The target was a sirohydrochlorin chelatase from Vampirovibrio, or possibly one domain of it: MTSTHTAATRLVLLAHGSRDPRWQAPFVDLLNKARQQLGESAVDLAYMEMCAPSLLDIAEPAYQQGVRQIKVLPLFMSAGGHVSKDLPMLAEQVMMAFDGLEVDILPPVGEHDTVIAAFLSVITQSAQSNCPIS

The starting binder was a nanobody: DVQLVESGGGLVQAGGSLGLSCAASGTIFEIRLVGWYRQAPGKQREMVATSLSKVGPKYADSAKGRFTISRDNAKNTVYLQMNSLKPEDTAVYYCNYLIRDSRGGNFLYWGQGTQVTVSS

Modelled complex:
Amino acid sequence: MTSTHTAATRLVLLAHGSRDPRWQAPFVDLLNKARQQLGESAVDLAYMEMCAPSLLDIAEPAYQQGVRQIKVLPLFMSAGGHVSKDLPMLAEQVMMAFDGLEVDILPPVGEHDTVIAAFLSVITQSAQSNCPIS
Amino acid sequence: DVQLVESGGGLVQAGGSLGLSCAASGTIFEIRLVGWYRQAPGKQREMVATSLSKVGPKYADSAKGRFTISRDNAKNTVYLQMNSLKPEDTAVYYCNYLIRDSRGGNFLYWGQGTQVTVSS
Repeated sequence: MTSTHTAATRLVLLAHGSRDPRWQAPFVDLLNKARQQLGESAVDLAYMEMCAPSLLDIAEPAYQQGVRQIKVLPLFMSAGGHVSKDLPMLAEQVMMAFDGLEVDILPPVGEHDTVIAAFLSVITQSAQSNCPIS
Repeated sequence: DVQLVESGGGLVQAGGSLGLSCAASGTIFEIRLVGWYRQAPGKQREMVATSLSKVGPKYADSAKGRFTISRDNAKNTVYLQMNSLKPEDTAVYYCNYLIRDSRGGNFLYWGQGTQVTVSS
């Protein structure tokens, strides 16, 4: 008799990927910080292409552990280009492969007002000399 | 580099059958996932069937009981047998492969498509 974990939700941070492992380090650091706040099994990191793990590499073991909802947070400025076409189709293939799995693609981080505000803060500080005033 | 070539499309009467194939050429390390999609004029591309290497085949509701996906890993070829065809099945059919390279990267490849036309 298999028990179903209710509300077992996995957040997957999705980066584009690169063949250069130095490009990956900031994302791994972000993952570690997110896990410290949310729990080790609450957040995973995947790459769209070029390096492991992919969304599929994350989804299969999560499903076997009882996860039935995956939320994908794209770590992009926007959802344009090849990502906007390929990611939904891959998500659909993953959902079809694993009965009862839901995969929801969240808006990319760059479209969130909080991120835009943080970018503007850095831009404003960079345009001013090294004299930060409230 | 990997190339996918679909074949087997054509014109068929409603109720008929067609077999599609999708051959992959090039250096292939591991095939993780294969699939068939279709796109009718004016519509978005939609999944028809998929096969994950360790999970049996899965089908969209519109294809269940009529279509069968299979694969021959020795030839790097995936097939779609389509039976009891309906005019609504008229579309360009595309295959895709998710291929893992030797460094653990995953890459999604698409074929150029093959036309299937089902006349009433």

The site comprised a helical surface, including target Leu56, Asp57, Met89, Gln93 and Met96, and loops around target Arg19, Met50 and Phe98. The nanobody's CDR1, CDR2 and framework lay mostly against the helices, while CDR3 also reached the loops bearing Arg19 and Met50. Numbering is sequential along each chain and follows no antibody scheme, and every mutation was in the binder.

All structures and binding changes were computed, and none was measured in the lab. Each mutant was compared with its parent, the best design up to that point.

## Mutant 1: Val34Thr

In the prediction, Val34Thr seemed to bind about as strongly as the parent, and it was not kept. Valine and the similarly shaped threonine both only grazed target Gln93 from this CDR1 position. Binder Thr50 lost its hydrogen bond to Gln93, with no evident net cost.

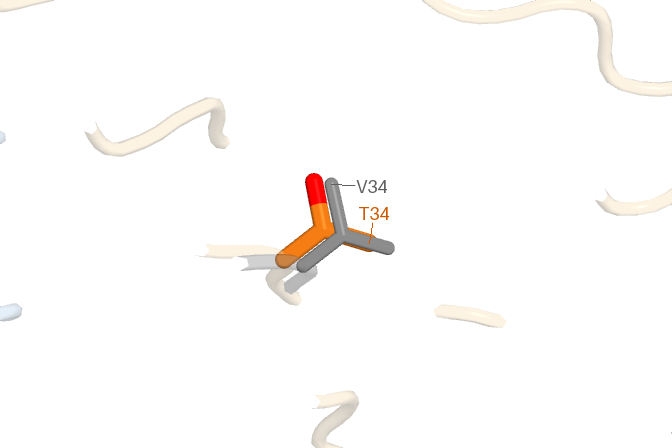
Val34Thr, with the old side chain gray and the new one orange; target residues, blue in other close-ups, are too distant to be drawn. The close-ups each come from a single predicted structure, whose polar contacts are dashed; the text follows the consensus of the predictions, so the two can differ.

## Mutant 2: Asn106Ser

Set against the parent, Asn106Ser was predicted to bind tighter, and it became the new parent. The CDR3 asparagine had rested on target Ser54 and hydrogen-bonded to both Ser54 and Asp57. Serine merely brushed those two and target Met48, Glu49 and Met50. These contacts do not explain the gain, though a smaller residue may have let the loop settle more comfortably.

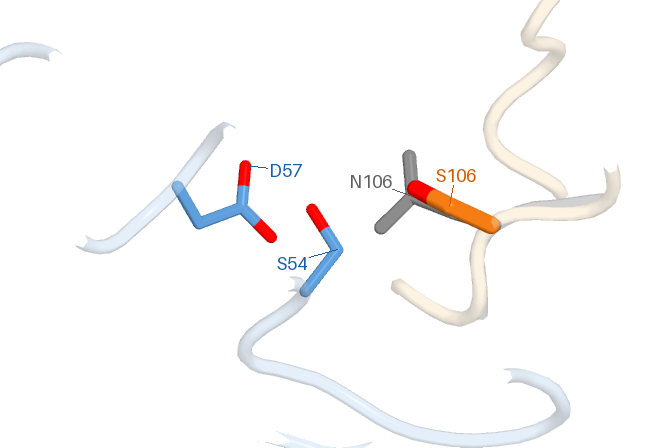
Asn106Ser beside target Ser54 and Asp57.

## Mutant 3: Gly104Arg and Ser106Ile

Benchmarked against the parent, Gly104Arg with Ser106Ile ranked far lower for predicted binding and was dropped. Binder Gly104 had lightly touched target Cys51, Ala52 and Asp57, with Ser106 skimming the same stretch. The mutant could not be placed reliably on the target. Added bulk probably crowded CDR3, but either mutation could have been responsible.

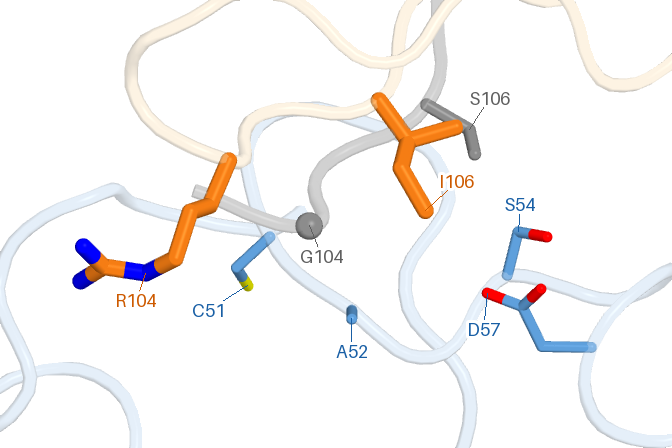
Gly104Arg and Ser106Ile with target Cys51, Ala52, Ser54 and Asp57.

## Mutant 4: Leu33Arg

As for Leu33Arg, the binder ended up with far worse predicted binding, so the parent stood. The CDR1 leucine had lain against target Gln93, and with arginine no dependable complex emerged. A long, charged side chain was presumably hard to accommodate on this largely nonpolar patch.

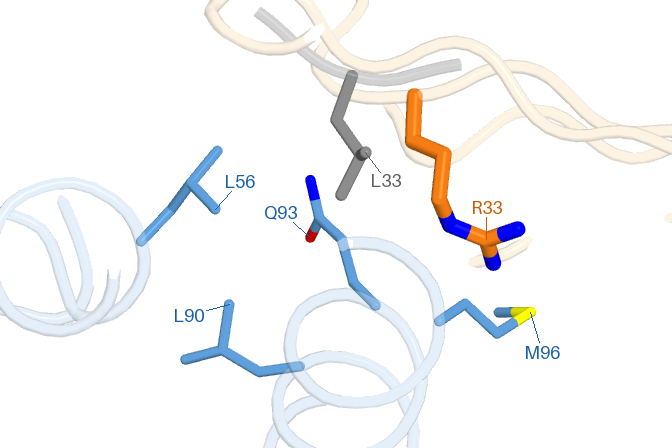
Leu33Arg with target Leu56, Leu90, Gln93 and Met96.

## Mutant 5: Arg32Ile and Ser106Asn

The modelling suggested that Arg32Ile with Ser106Asn hindered recognition of the target, and neither was kept. Arg32 in CDR1 had leaned on target Leu56 and formed salt bridges with Asp57 and Glu60, whereas isoleucine scarcely reached Leu56. Binder Asn106 regained its old contacts and added a backbone hydrogen bond with target Met50. Losing the salt bridges plausibly hurt, but asparagine had already fared worse than serine, so the cost of Arg32Ile alone remained unknown.

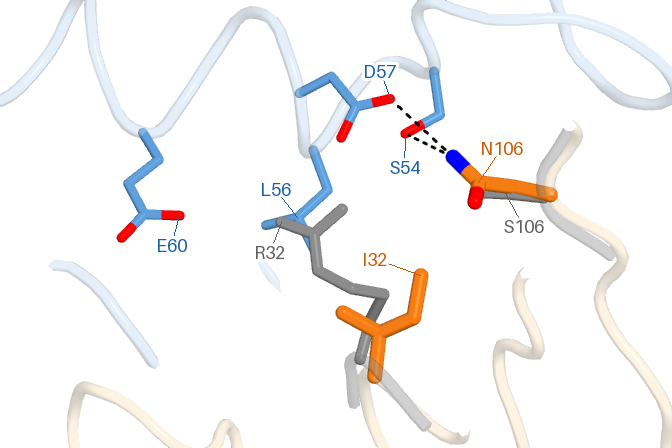
Arg32Ile and Ser106Asn with target Ser54, Leu56, Asp57 and Glu60.

## Mutant 6: Leu33Arg and Leu52Asp

Leu33Arg with Leu52Asp appeared, in the calculation, to bind far less strongly than the parent and was discarded. Binder Leu33 had contacted target Gln93, while Leu52 in CDR2 had nestled against target Leu56, Ala97 and Phe98. The mutant's position was too uncertain to read contacts from. Aspartate would be expected to suit that greasy patch poorly, but Leu33Arg alone had already caused a large loss.

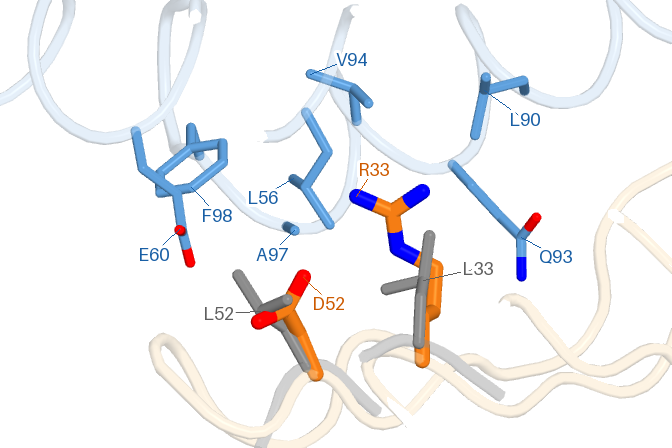
Leu33Arg and Leu52Asp laid onto the parent's pose, with target residues including Leu56, Gln93, Ala97 and Phe98.

## Mutant 7: Gly105Val

Next to the parent, Gly105Val was computed to bind more weakly, so glycine stayed. Where this CDR3 glycine had skimmed target Met50, Cys51 and Ala52, valine pressed against Met50 and Cys51. Meanwhile target Arg19 lost both its salt bridge with binder Asp101 and its packing with binder Arg103. The closer local contact may have come at the price of shifting the loop.

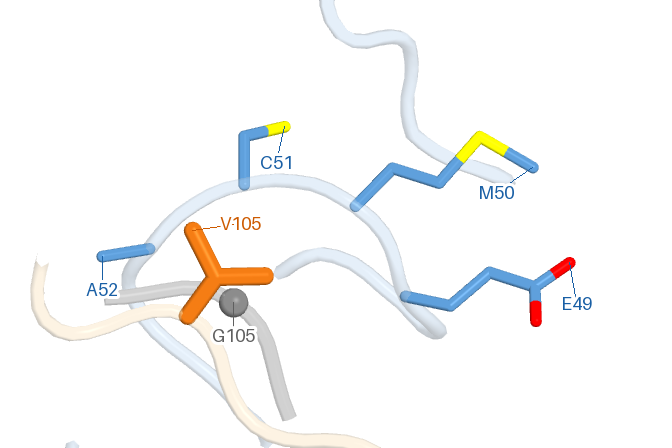
Gly105Val beside target Glu49, Met50, Cys51 and Ala52.

## Mutant 8: Leu98Tyr

Compared with the parent, Leu98Tyr ranked higher for predicted binding and was carried forward. Leucine, near the start of CDR3, had packed against target Leu56. Tyrosine kept that contact and also reached target Leu90. Its larger ring probably filled the space between the two helical leucines more completely.

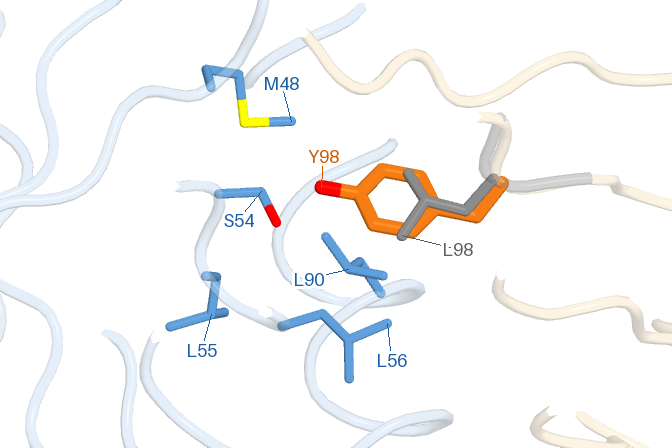
Leu98Tyr with target Met48, Ser54, Leu55, Leu56 and Leu90.

## Mutant 9: Val34Thr again

With Val34Thr on the new parent, predicted binding ended up about as good as before, and valine was retained. Both residues again made only glancing contact with target Gln93, suggesting that this side chain contributed little to the interface.

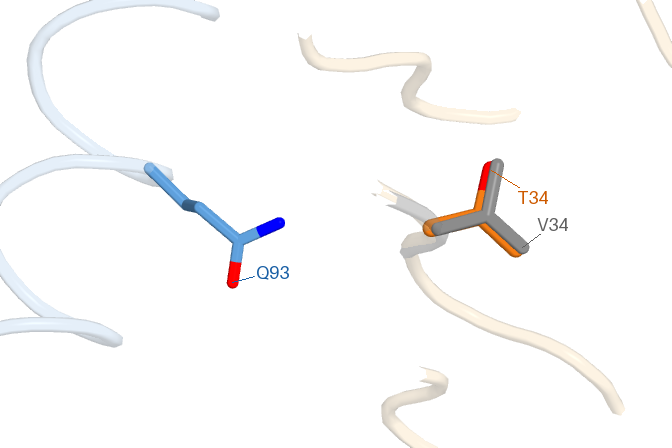
Val34Thr beside target Gln93.

## Mutant 10: Phe29Gly and Val55Gly

The modelling suggested that Phe29Gly with Val55Gly enhanced recognition, and this mutant became the parent. Position 29 in CDR1 had no consistent target contact before or after. Val55 in CDR2 had brushed target Ala97 and Phe98, which glycine no longer did, and binder Leu33 lost its packing against target Leu56. The contacts leave the gain unexplained, and neither mutation was tested alone.

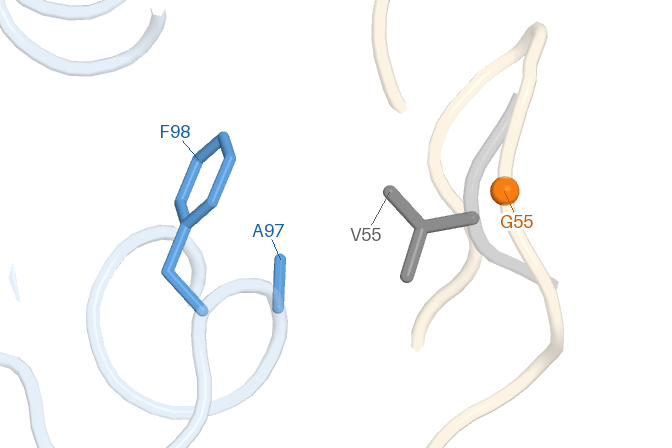
Val55Gly beside target Ala97 and Phe98.

## Mutant 11: Leu33Phe and Tyr98Arg

Leu33Phe with Tyr98Arg seemed, as modelled, to bind far less strongly than the parent and was not kept. Phenylalanine preserved the contact with target Gln93 and added Met96. Arginine still met target Leu90 and hydrogen-bonded to Gln93, but gave up tyrosine's packing on Ser54 and Leu56. In the framework, Tyr37 lost its hydrogen bond to the target Met89 backbone, Arg45 its packing on Met89, and Met47 its packing on target Glu92. Together, the mutations apparently disturbed how the whole binding face sat.

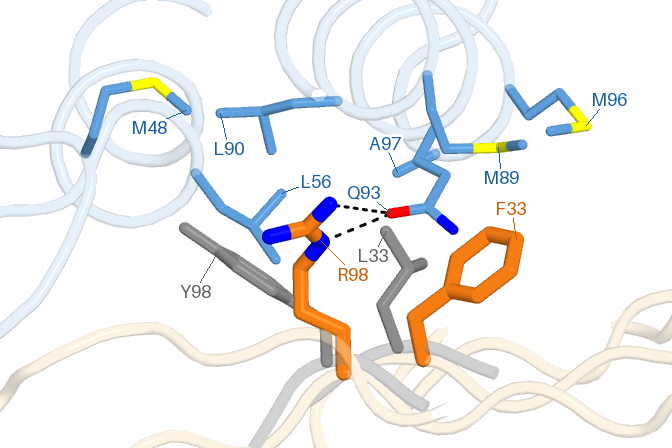
Leu33Phe and Tyr98Arg with target residues including Leu56, Met89, Leu90, Gln93 and Met96.

## Mutant 12: Arg100Asp

Against the parent, Arg100Asp was the weaker binder by prediction, so arginine stayed. This CDR3 residue had formed a salt bridge with target Asp57, whereas aspartate, likely repelled, found no lasting partner. The backbones of binder Arg103 and Gly104 gained hydrogen bonds to target Arg19, and Gly104 lost its bond to target Ala52. The new bonds evidently did not compensate.

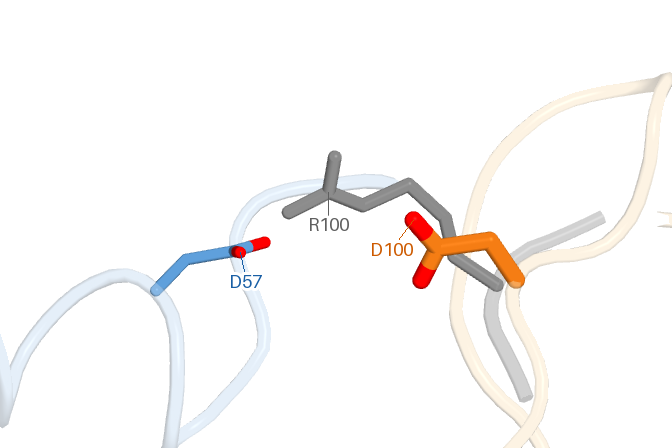
Arg100Asp beside target Asp57.

## Mutant 13: Gly104Met

Benchmarked against the parent, Gly104Met ranked far lower for computed binding and was dropped. Glycine had made a backbone-to-backbone hydrogen bond with target Ala52, and methionine yielded no trustworthy arrangement. So close an approach may leave no room for a large side chain, or may need glycine's flexibility. Either would fit the earlier mutant containing Gly104Arg.

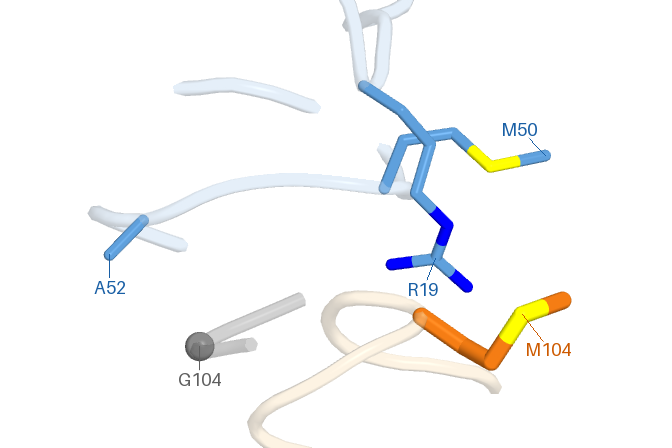
Gly104Met laid onto the parent's pose, with target Arg19, Met50 and Ala52.

## Mutant 14: Gly105Asp

As for Gly105Asp, predicted binding ended up far worse, and the parent stood. Glycine's light contacts with target Met50 through Ala52 gave way to aspartate packing on Ala52. Binder Leu33, Tyr37 and Ser106 gained contacts, but Arg32 and Leu52 lost their packing on target Leu56, as did Lys58 on target Ala97. As with valine, a side chain here seemed to unsettle interactions elsewhere.

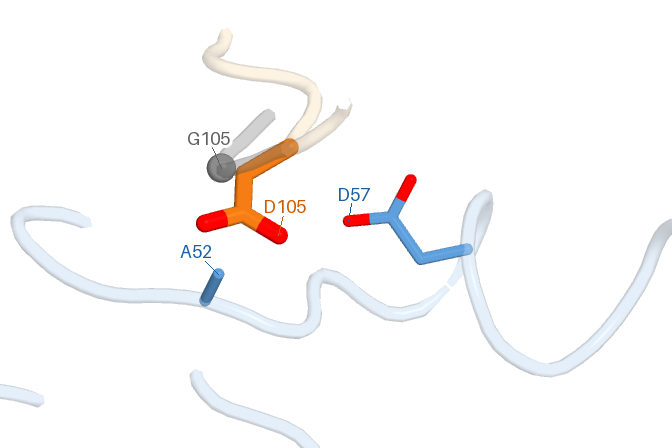
Gly105Asp with target Ala52 and Asp57, the parent laid onto the mutant's pose.

## Mutant 15: Ser106Arg

The modelling suggested that Ser106Arg severely hindered recognition, so serine remained. Serine had sat lightly against target Met48, Glu49, Met50 and Ser54, while the mutant had no well-defined placement. Arginine was probably too large despite the nearby acidic residues, consistent with serine also outperforming asparagine.

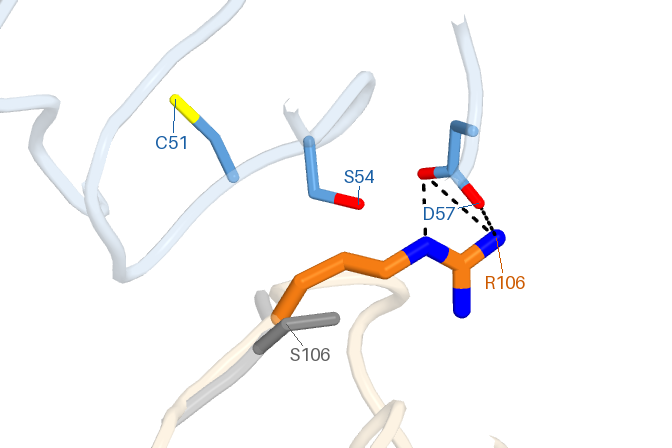
Ser106Arg with target Cys51, Ser54 and Asp57.

## Mutant 16: Tyr98Asp

In the prediction, Tyr98Asp seemed to bind far less strongly than the parent, and it was discarded. Tyrosine had covered target Ser54, Leu56 and Leu90, and with aspartate the complex could not be modelled with confidence. A short, charged residue would be expected to forfeit that packing and to be costly to bury between leucines.

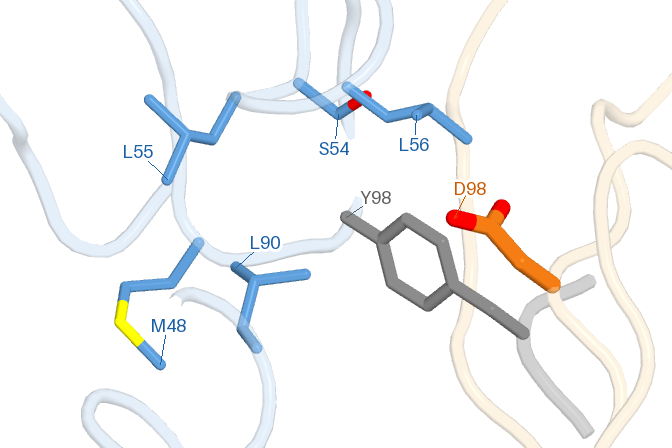
Tyr98Asp with target Met48, Ser54, Leu55, Leu56 and Leu90.

## The resulting design

The best design was mutant 10, carrying Phe29Gly, Val55Gly, Leu98Tyr and Asn106Ser, and it was predicted to bind far better than the start.

Its sequence was: DVQLVESGGGLVQAGGSLGLSCAASGTIGEIRLVGWYRQAPGKQREMVATSLSKGGPKYADSAKGRFTISRDNAKNTVYLQMNSLKPEDTAVYYCNYYIRDSRGGSFLYWGQGTQVTVSS

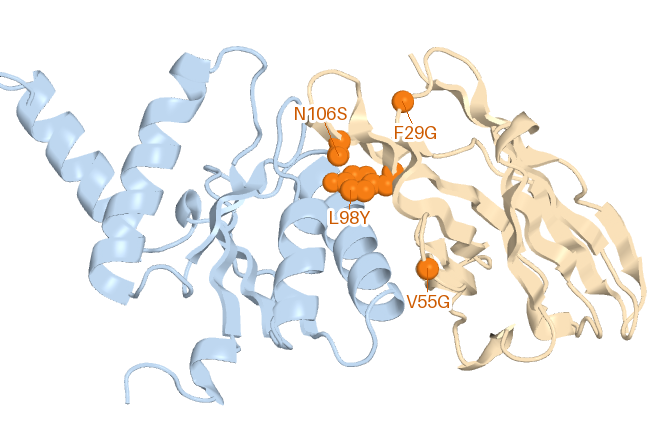
The final complex, with the target pale blue, the binder pale orange and the side chains that differ from the start as orange spheres.

Over the target's helices, the predictions favored hydrophobic packing: tyrosine at binder position 98, spanning target Leu56 and Leu90, and leucines at 33 and 52. Binder Tyr37, Arg45 and Trp110 gathered around target Met89, while binder Thr50 and Asn96 hydrogen-bonded to target Gln93, although none of these was mutated.

Near the target's acidic residues, they favored arginine at binder position 100, facing Asp57, and probably at 32, facing Asp57 and Glu60. Along the target loop from Met48 to Ser54, they favored small CDR3 residues, namely Gly104, Gly105 and Ser106. Glycines at 29 and 55 helped as a pair for unclear reasons, and position 34 accepted valine or threonine.

The changes to avoid, by these predictions, were added bulk at binder positions 104 to 106, arginine at 33, aspartate at 98 or 100, and possibly any other charge within the hydrophobic patch.